Student: How does a binder grip a patch of short helix and loop that offers proline rings, a phenylalanine and backbone groups, with charged side chains close by? The site belongs to a putative bifunctional phosphatase/peptidyl-prolyl cis-trans isomerase from Brevibacillus.

The target: MPYKVIFFDMDGTLLNEQKQIPEDTRKALRQLRDSGIHTVIATGRSPFHVRKLAEDLEIETLVCFNGAYVEHKGEVVYSTPIDVHSIEKLYQLVMARNHALVYLSDDSFYATHEGNEMVNRAVSSILFDPPGMDAEVFRNKPIYQCWLHCAEGEEGVYEQDDTLQNVRFFRWHDVSLDVMPKDGSKAKGIEALLQHLTVDRSEAIAFGDGKNDIEMIQFVGMGVAMGNAHPDVFPHANYVTKHVDEGGISHALKELNILL

The starting minibinder: PTREESLEAFREAVEEVLSEDVKEKLSPEDKEALLSVTKRLENGEIKDFTEMLTIYVDALREYDDLTEEMISRIMYKFLQKYKEKN

Computed backbone of the complex, before any changes:
């Protein structure tokens, strides 16, 4: 069965630990494009964070925010933003405390407070410039993820709130947590994209290395784990390829008779 | 590969990773216990390849001193050796 779409996670799959794309991976992506196979980035990151890389790789299809946002050739084909009532509650709780909120939309991110120290520390740790202030932007733009800025141990008031049961929290920094839709997954975004393209899941390949890739790897007809994958990934993959820095993507594509 | 060849491949993978330049400070007792994990697994029933991988990962996780990265390296090495045994 010929494959028509190939999904790639970013960190640990397209990007190595130095955040670089190996040359053999670049060549493989070009060969796939020349063969008419759709190449898709499937990531937890925002579209504005990955757009420069996607343009460099000539990849026109993005599954972002862990599946909550899917874009194909500049058009949004799937969108599940955080419900406004949840964001409004977060906003109220933050404004009553010495905390801060950052909203992530499709085009940029926005903060509730100008120059907040926790926000500045968190964004500099991922090499971003600080966001501009727009404390109520969620009233005018869809928000797919938030960063909640509070110190370790202060998150309980949010996690225990009865009105925030549609979101989940994951701390990624000593002063920041991700706030995401509770039911989001890369697999849901991928399913929506395949329906839009009229491609059967048996005609899709996915490459991944992280636990958030397991559902995607299981969903597609050929799930490929990178050699550097998290140990929980290996049992769920149809194929295990070499490390990202050892030609893992090109090796798998040759073994699957997709590239010569 | 046979079940015995698969267990040998796993044993070899464990020994190889533990002997490499790894920063983790496992005690000699933990290292010996880990190397004997294959003997413990010889008595279990394994129905298919996916189950085997899950059992091996779970067994390695019983050792608090093994990081997830070390477990990943062991499993990758195992899969390479398993493939070589045809």
């Amino acid at each position: 069965m010929p494959y028509k779409v190939i999904f790639f996670d970013m960190d640990g799959t397209l990007l190595n630990e130095q955040k670089q794309i190996p040359e053999d991976t670049r060549k493989a992506l070009r060969q796939l494009r020349d063969s008419g196979i759709h190449t898709v980035i499937a990531t937890g990151r925002s579209p504005f964070h990955v757009r420069k890389l996607a343009e460099d790789l000539e990849i026109e299809t993005l599954v972002c925010f862990n599946g909550a946002y899917v874009e194909h050739k500049g058009e949004v084909v799937y969108s599940t933003p955080i419900d406004v009532h949840s964001i409004e509650k977060l906003y109220q709780l933050v404004m009553a405390r010495n905390h801060a909120l950052v909203y992530l939309s499709d085009d940029s991110f926005y903060a509730t407070h100008e120059g907040n120290e926790m926000v500045n520390r968190a964004v500099s740790s991922i090499l971003f410039d600080p966001p501009g202030m727009d404390a109520e932007v969620f009233r005018n733009k869809p928000i797919y993820q938030c960063w909640l800025h509070c110190a370790e141990g202060e998150e309980g008031v949010y996690e225990q709130d009865d009105t925030l049961q549609n979101v989940r929290f994951f701390r990624w920094h000593d002063v920041s947590l991700d706030v995401m839709p509770k039911d989001g997954s890369k697999a849901k975004g991928i399913e929506a994209l395949l329906q839009h393209l009229t491609v059967d899941r048996s005609e899709a390949i996915a490459f991944g290395d992280g636990k958030n890739d397991i559902e995607m790897i299981q969903f597609v007809g050929m799930g490929v784990a990178m050699g550097n994958a998290h140990p929980d990934v290996f049992p769920h993959a149809n194929y295990v390829t070499k490390h990202v820095d050892e030609g893992g993507i090109s090796h798998a594509l040759k073994e699957l008779n997709i590239l010569l | 590969p046979t079940r015995e060849e698969s267990l040998e491949a796993f044993r070899e993978a464990v020994e190889e990773v533990l002997s490499e330049d790894v920063k983790e400070k496992l005690s000699p007792e933990d290292k010996e216990a880990l190397l004997s994990v294959t003997k413990r697994l010889e008595n279990g029933e394994i129905k298919d390849f996916t189950e085997m991988l899950t059992i091996y990962v779970d067994a390695l996780r019983e050792y608090d001193d093994l990081t997830e990265e070390m477990i990943s390296r062991i499993m990758y090495k195992f899969l390479q050796k398993y493939k070589e045994k045809n």

Tutor: It has to cover nonpolar surface while giving polar groups partners. All structures and binding effects here are a model's predictions, not measurements. The binder has 86 residues, so numbers above 200 are the target's. Each variant is compared with its parent, the best design so far.

Student: Val57, in the binder's third helix, touches target Pro231. Is it true that V57I would leave predicted binding unaffected?

Tutor: No, it would rise sharply, and this becomes the parent. Ile57 reaches both Pro231 and Pro235, so its extra carbon probably fills space between the rings.

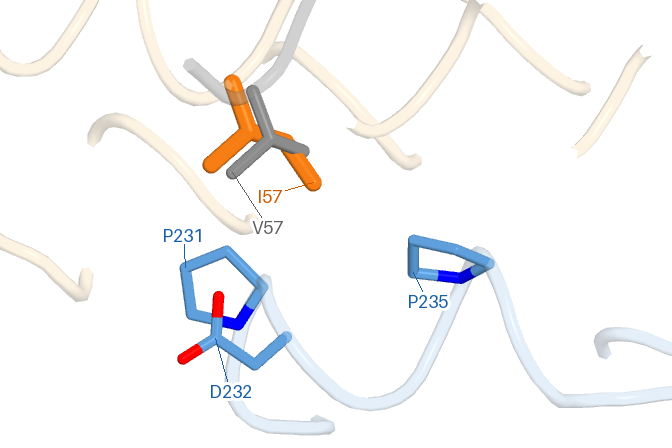
V57I near Pro231, Asp232 and Pro235, with the old side chain gray, the new one orange and target residues blue. Each close-up shows one of several predicted models, with close polar atoms joined by dashes; the text counts only contacts that most of the models share.

Student: Thr54 in helix 3 grazes Pro235, while Ser72 in helix 4 touches Pro231 and hydrogen-bonds to the Ala229 backbone. Up, down, or flat: modelled binding after T54Y/S72W?

Tutor: Far down, with no reliable placement of the binder. Crowding is plausible, but either substitution could be responsible.

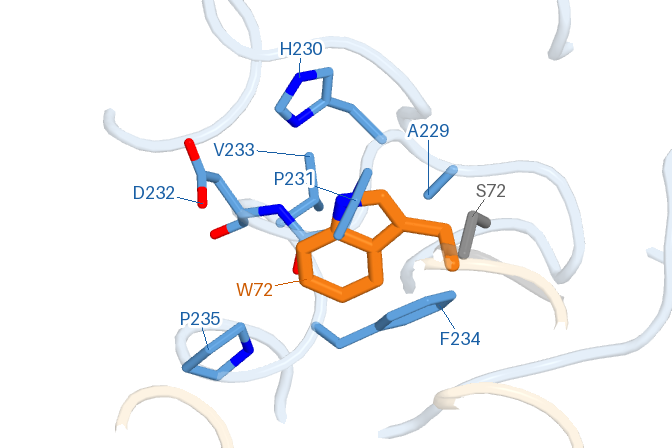
S72W laid onto the parent's pose, beside target residues Ala229 through Pro235.

Student: Arg61 in helix 3 forms a salt bridge with Asp232. Is R61Y predicted to bind more strongly or more weakly than the parent?

Tutor: Neither, about on par, so Arg61 stays. Tyr61 hydrogen-bonds to Asp232 and lies against Pro231, while binder Glu68 gains packing with His230. These contacts may offset the lost charge pair.

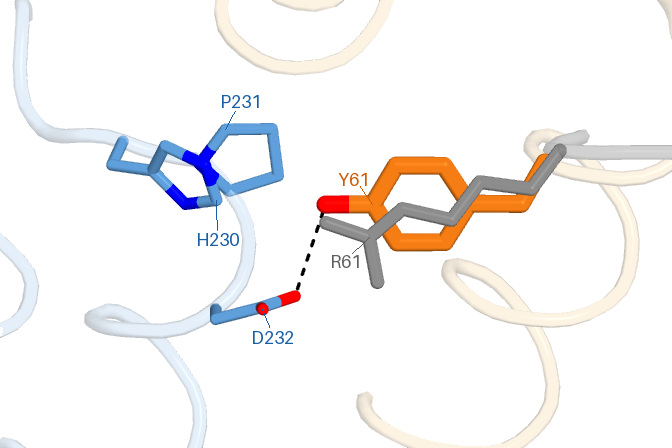
R61Y with target His230, Pro231 and Asp232.

Student: Ile57 spans both prolines, and Glu69 in helix 4 has no lasting target contact. Does I57V/E69S help or hurt in the model?

Tutor: It hurts. Val57 loses Pro235, and Ser69 stays out of contact. Given the earlier gain from isoleucine, the reversal is the likelier cause.

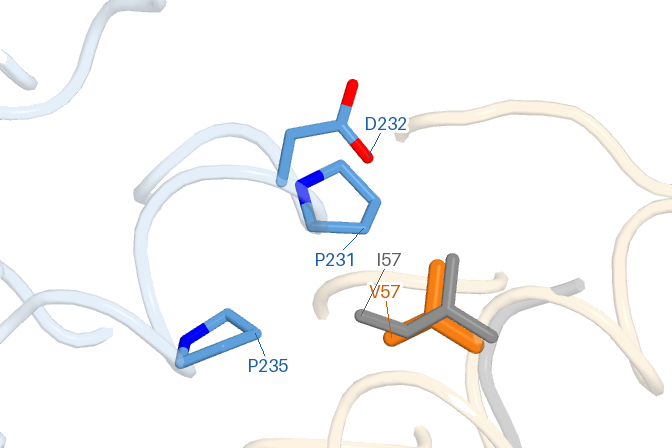
I57V with target Pro231, Asp232 and Pro235.

Student: Leu53 in helix 3 rests against Phe234 and Pro235. Would L53N leave computed binding unaffected?

Tutor: No, it would drop steeply. Asn53 keeps only Pro235, and binder Leu79 loses Val240. A shorter, polar amide presumably covers this greasy surface poorly.

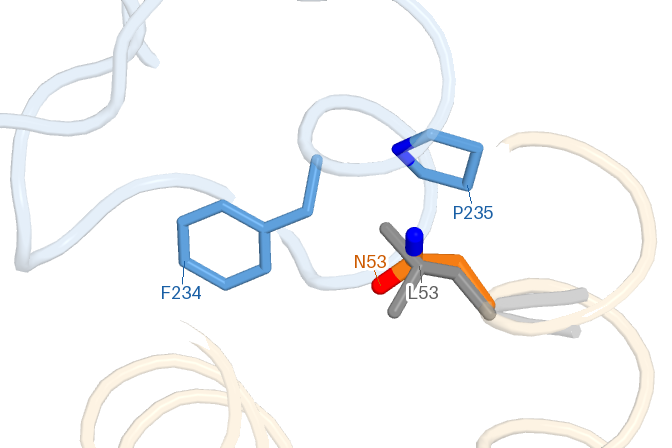
L53N with target Phe234 and Pro235.

Student: Val22, in a loop, has no consistent target contact. Thr50 in helix 3 touches Pro235 and hydrogen-bonds to its backbone. Is predicted binding up, down, or flat after V22G/T50S?

Tutor: Up, and both substitutions carry forward. Ser50 keeps both interactions, and Gly22 adds none. Threonine's methyl seems dispensable, but the contacts don't explain the gain or show which substitution supplies it.

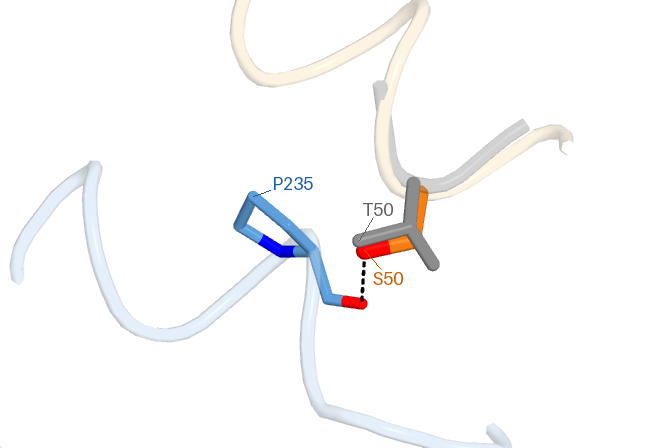
T50S with target Pro235.

Student: Arg61 pairs with Asp232, and Glu68 in helix 4 hydrogen-bonds to His230. Is R61S/E68Y expected to be a stronger or weaker binder than the parent?

Tutor: Weaker. Ser61 no longer engages the target, and Tyr68 leans on His230 and Pro231 without the hydrogen bond. Binder Ser72, Tyr76 and Leu79 also lose packing with Pro231, Gly227 and Phe234, respectively. Removing both polar links may shift helix 4.

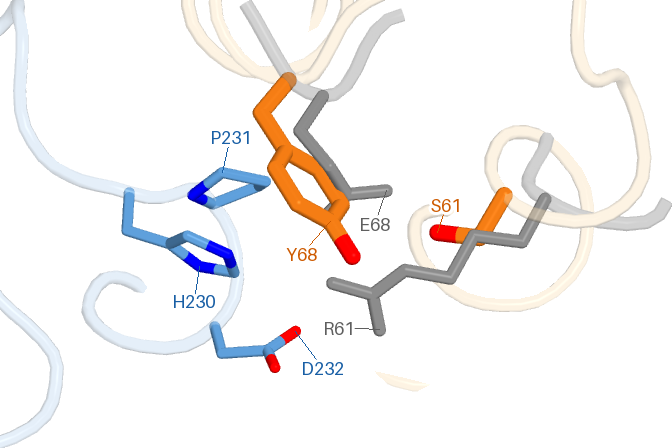
R61S/E68Y with target His230, Pro231 and Asp232.

Student: Ser6 in helix 1 has no regular partner on the target. Does S6I help or hurt predicted binding?

Tutor: Neither, so the parent stands. Ile6 finds no partner either, probably being too distant to matter.

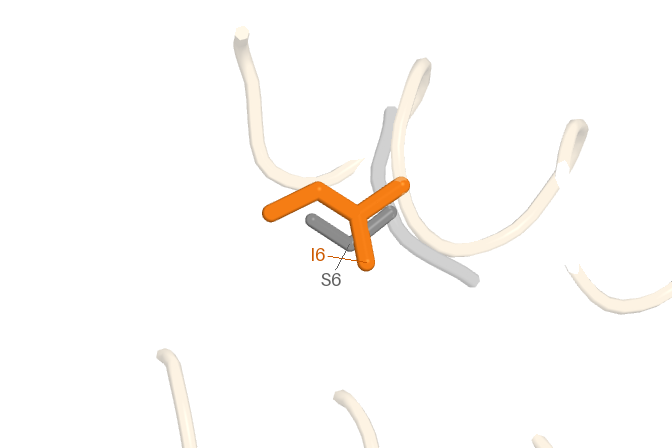
S6I, with no target residue near enough to draw.

Student: Ser72 sits against Pro231 and bonds to the Ala229 backbone. Is it true that S72Y alone would leave modelled binding unchanged?

Tutor: No, it would fall a long way, and no dependable arrangement emerges. Serine's short reach suggests that helix 4 runs close to the target backbone, leaving little room for a ring.

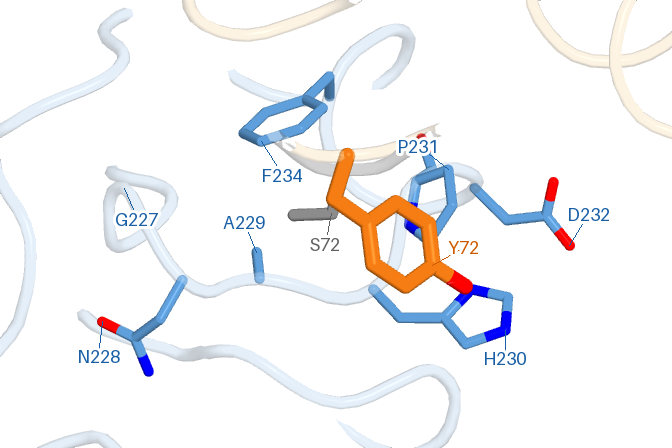
S72Y laid onto the parent's pose, with target Gly227 through Asp232 and Phe234.

Student: Ser50 and Ser72 bond to the backbone at Pro235 and Ala229, respectively. Up, down, or flat: expected binding after S50W/S72I?

Tutor: Far down, and the binder's position is uncertain. Both hydroxyls give way to bulkier groups, which plausibly breaks those bonds, though the two effects can't be separated.

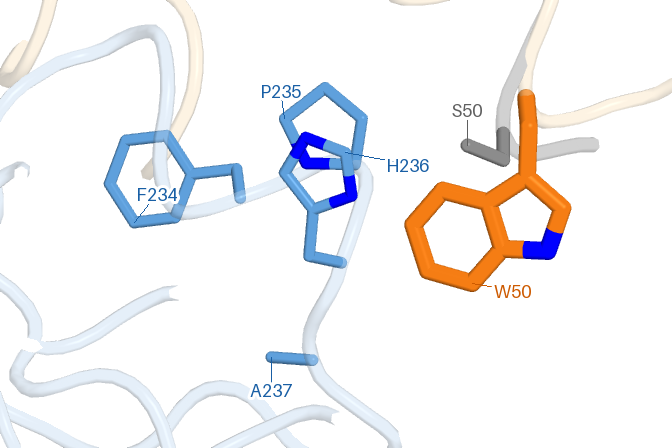
S50W laid onto the parent's pose, with target Phe234, Pro235, His236 and Ala237.

Student: S50F replaces only the serine bonded to Pro235. Is that variant stronger or weaker than the parent in predicted binding?

Tutor: Weaker. Phe50 touches Pro235 and His236 but cannot make the hydrogen bond. The ring apparently fits without repaying that loss.

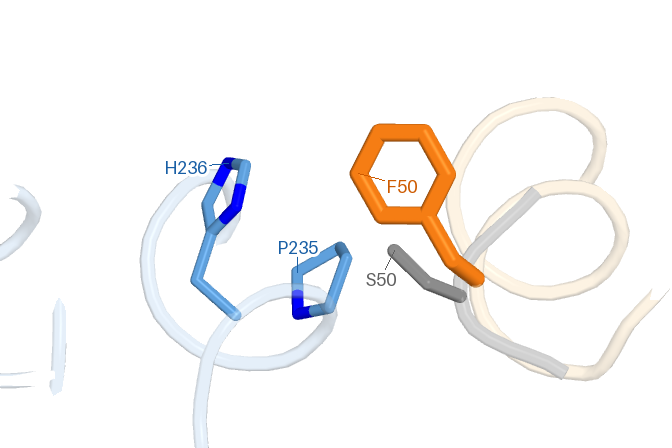
S50F with target Pro235 and His236.

Student: Ile71 in helix 4 presses against Pro231. Does I71W help or hurt computed binding?

Tutor: It hurts badly, leaving no trustworthy picture of the complex. Tryptophan is also hydrophobic, so its size and shape are the likely trouble.

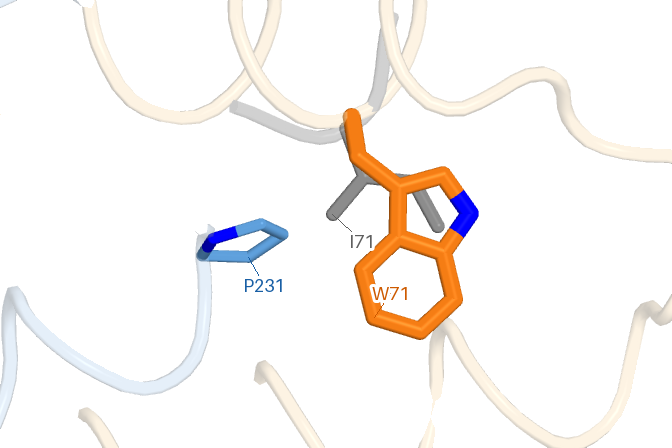
I71W laid onto the parent's pose, with target Pro231.

Student: Arg11 in helix 1 makes no persistent target contact. Would R11L leave predicted binding unaffected?

Tutor: No, it would rise, and this becomes the parent. Leu11 doesn't engage the target either, so contacts offer no explanation. It might stabilize the binder's own fold, but that is conjecture.

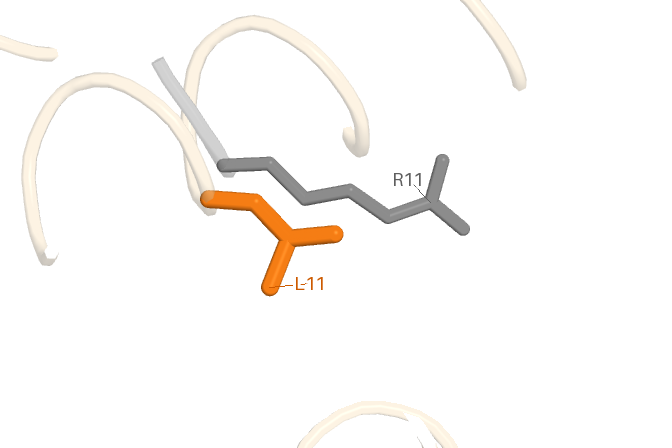
R11L, with no target residue within drawing range.

Student: Glu68 hydrogen-bonds to His230. Up, down, or flat: modelled binding after E68K?

Tutor: Sharply down. Lys68 lies along His230 and Pro231, but the bond is gone, as it is with tyrosine here. The histidine probably prefers a carboxylate acceptor, and reversing the charge may add to the cost.

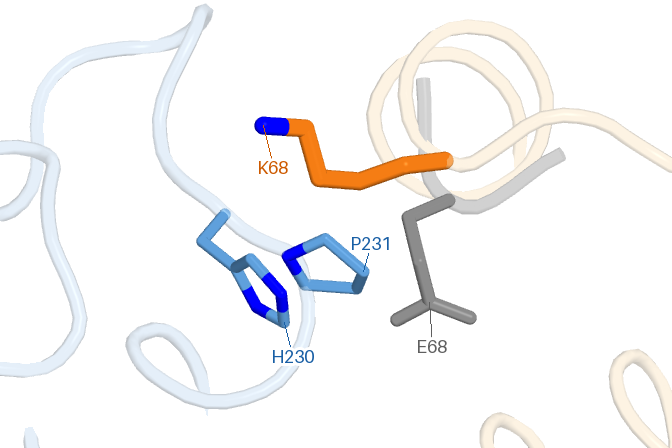
E68K with target His230 and Pro231.

Student: Which design comes out best overall?

Tutor: The one carrying R11L/V22G/T50S/V57I. It is predicted to bind far better than the start, with a confidently modelled interface.

Its sequence: PTREESLEAFLEAVEEVLSEDGKEKLSPEDKEALLSVTKRLENGEIKDFSEMLTIYIDALREYDDLTEEMISRIMYKFLQKYKEKN

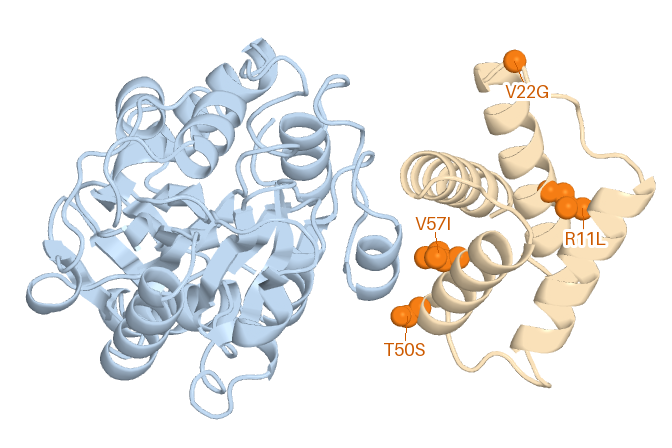
The whole final complex, target pale blue and binder pale orange, with side chains that differ from the start as orange spheres.

Student: So what does this target want from a binder?

Tutor: The predictions favor medium-sized aliphatic side chains from helices 3 and 4 around the target's rings: Leu53 on Phe234 and Pro235, Ile57 across both prolines, and Ile71 on Pro231. Met75 and Leu79 also cover Phe234, Leu79 reaches Val240, and Tyr76 meets Gly227, Val240 and Lys242, though no variant tests those three binder positions.

Around that core, they favor small hydroxyl residues at 50 and 72 to bond with the target backbone, glutamate at 68 for His230, and a partner for Asp232 at 61, where arginine and tyrosine do about equally well. They disfavor aromatic bulk at 50, 71 or 72, a polar amide at 53, a shorter side chain at 57 and lysine at 68.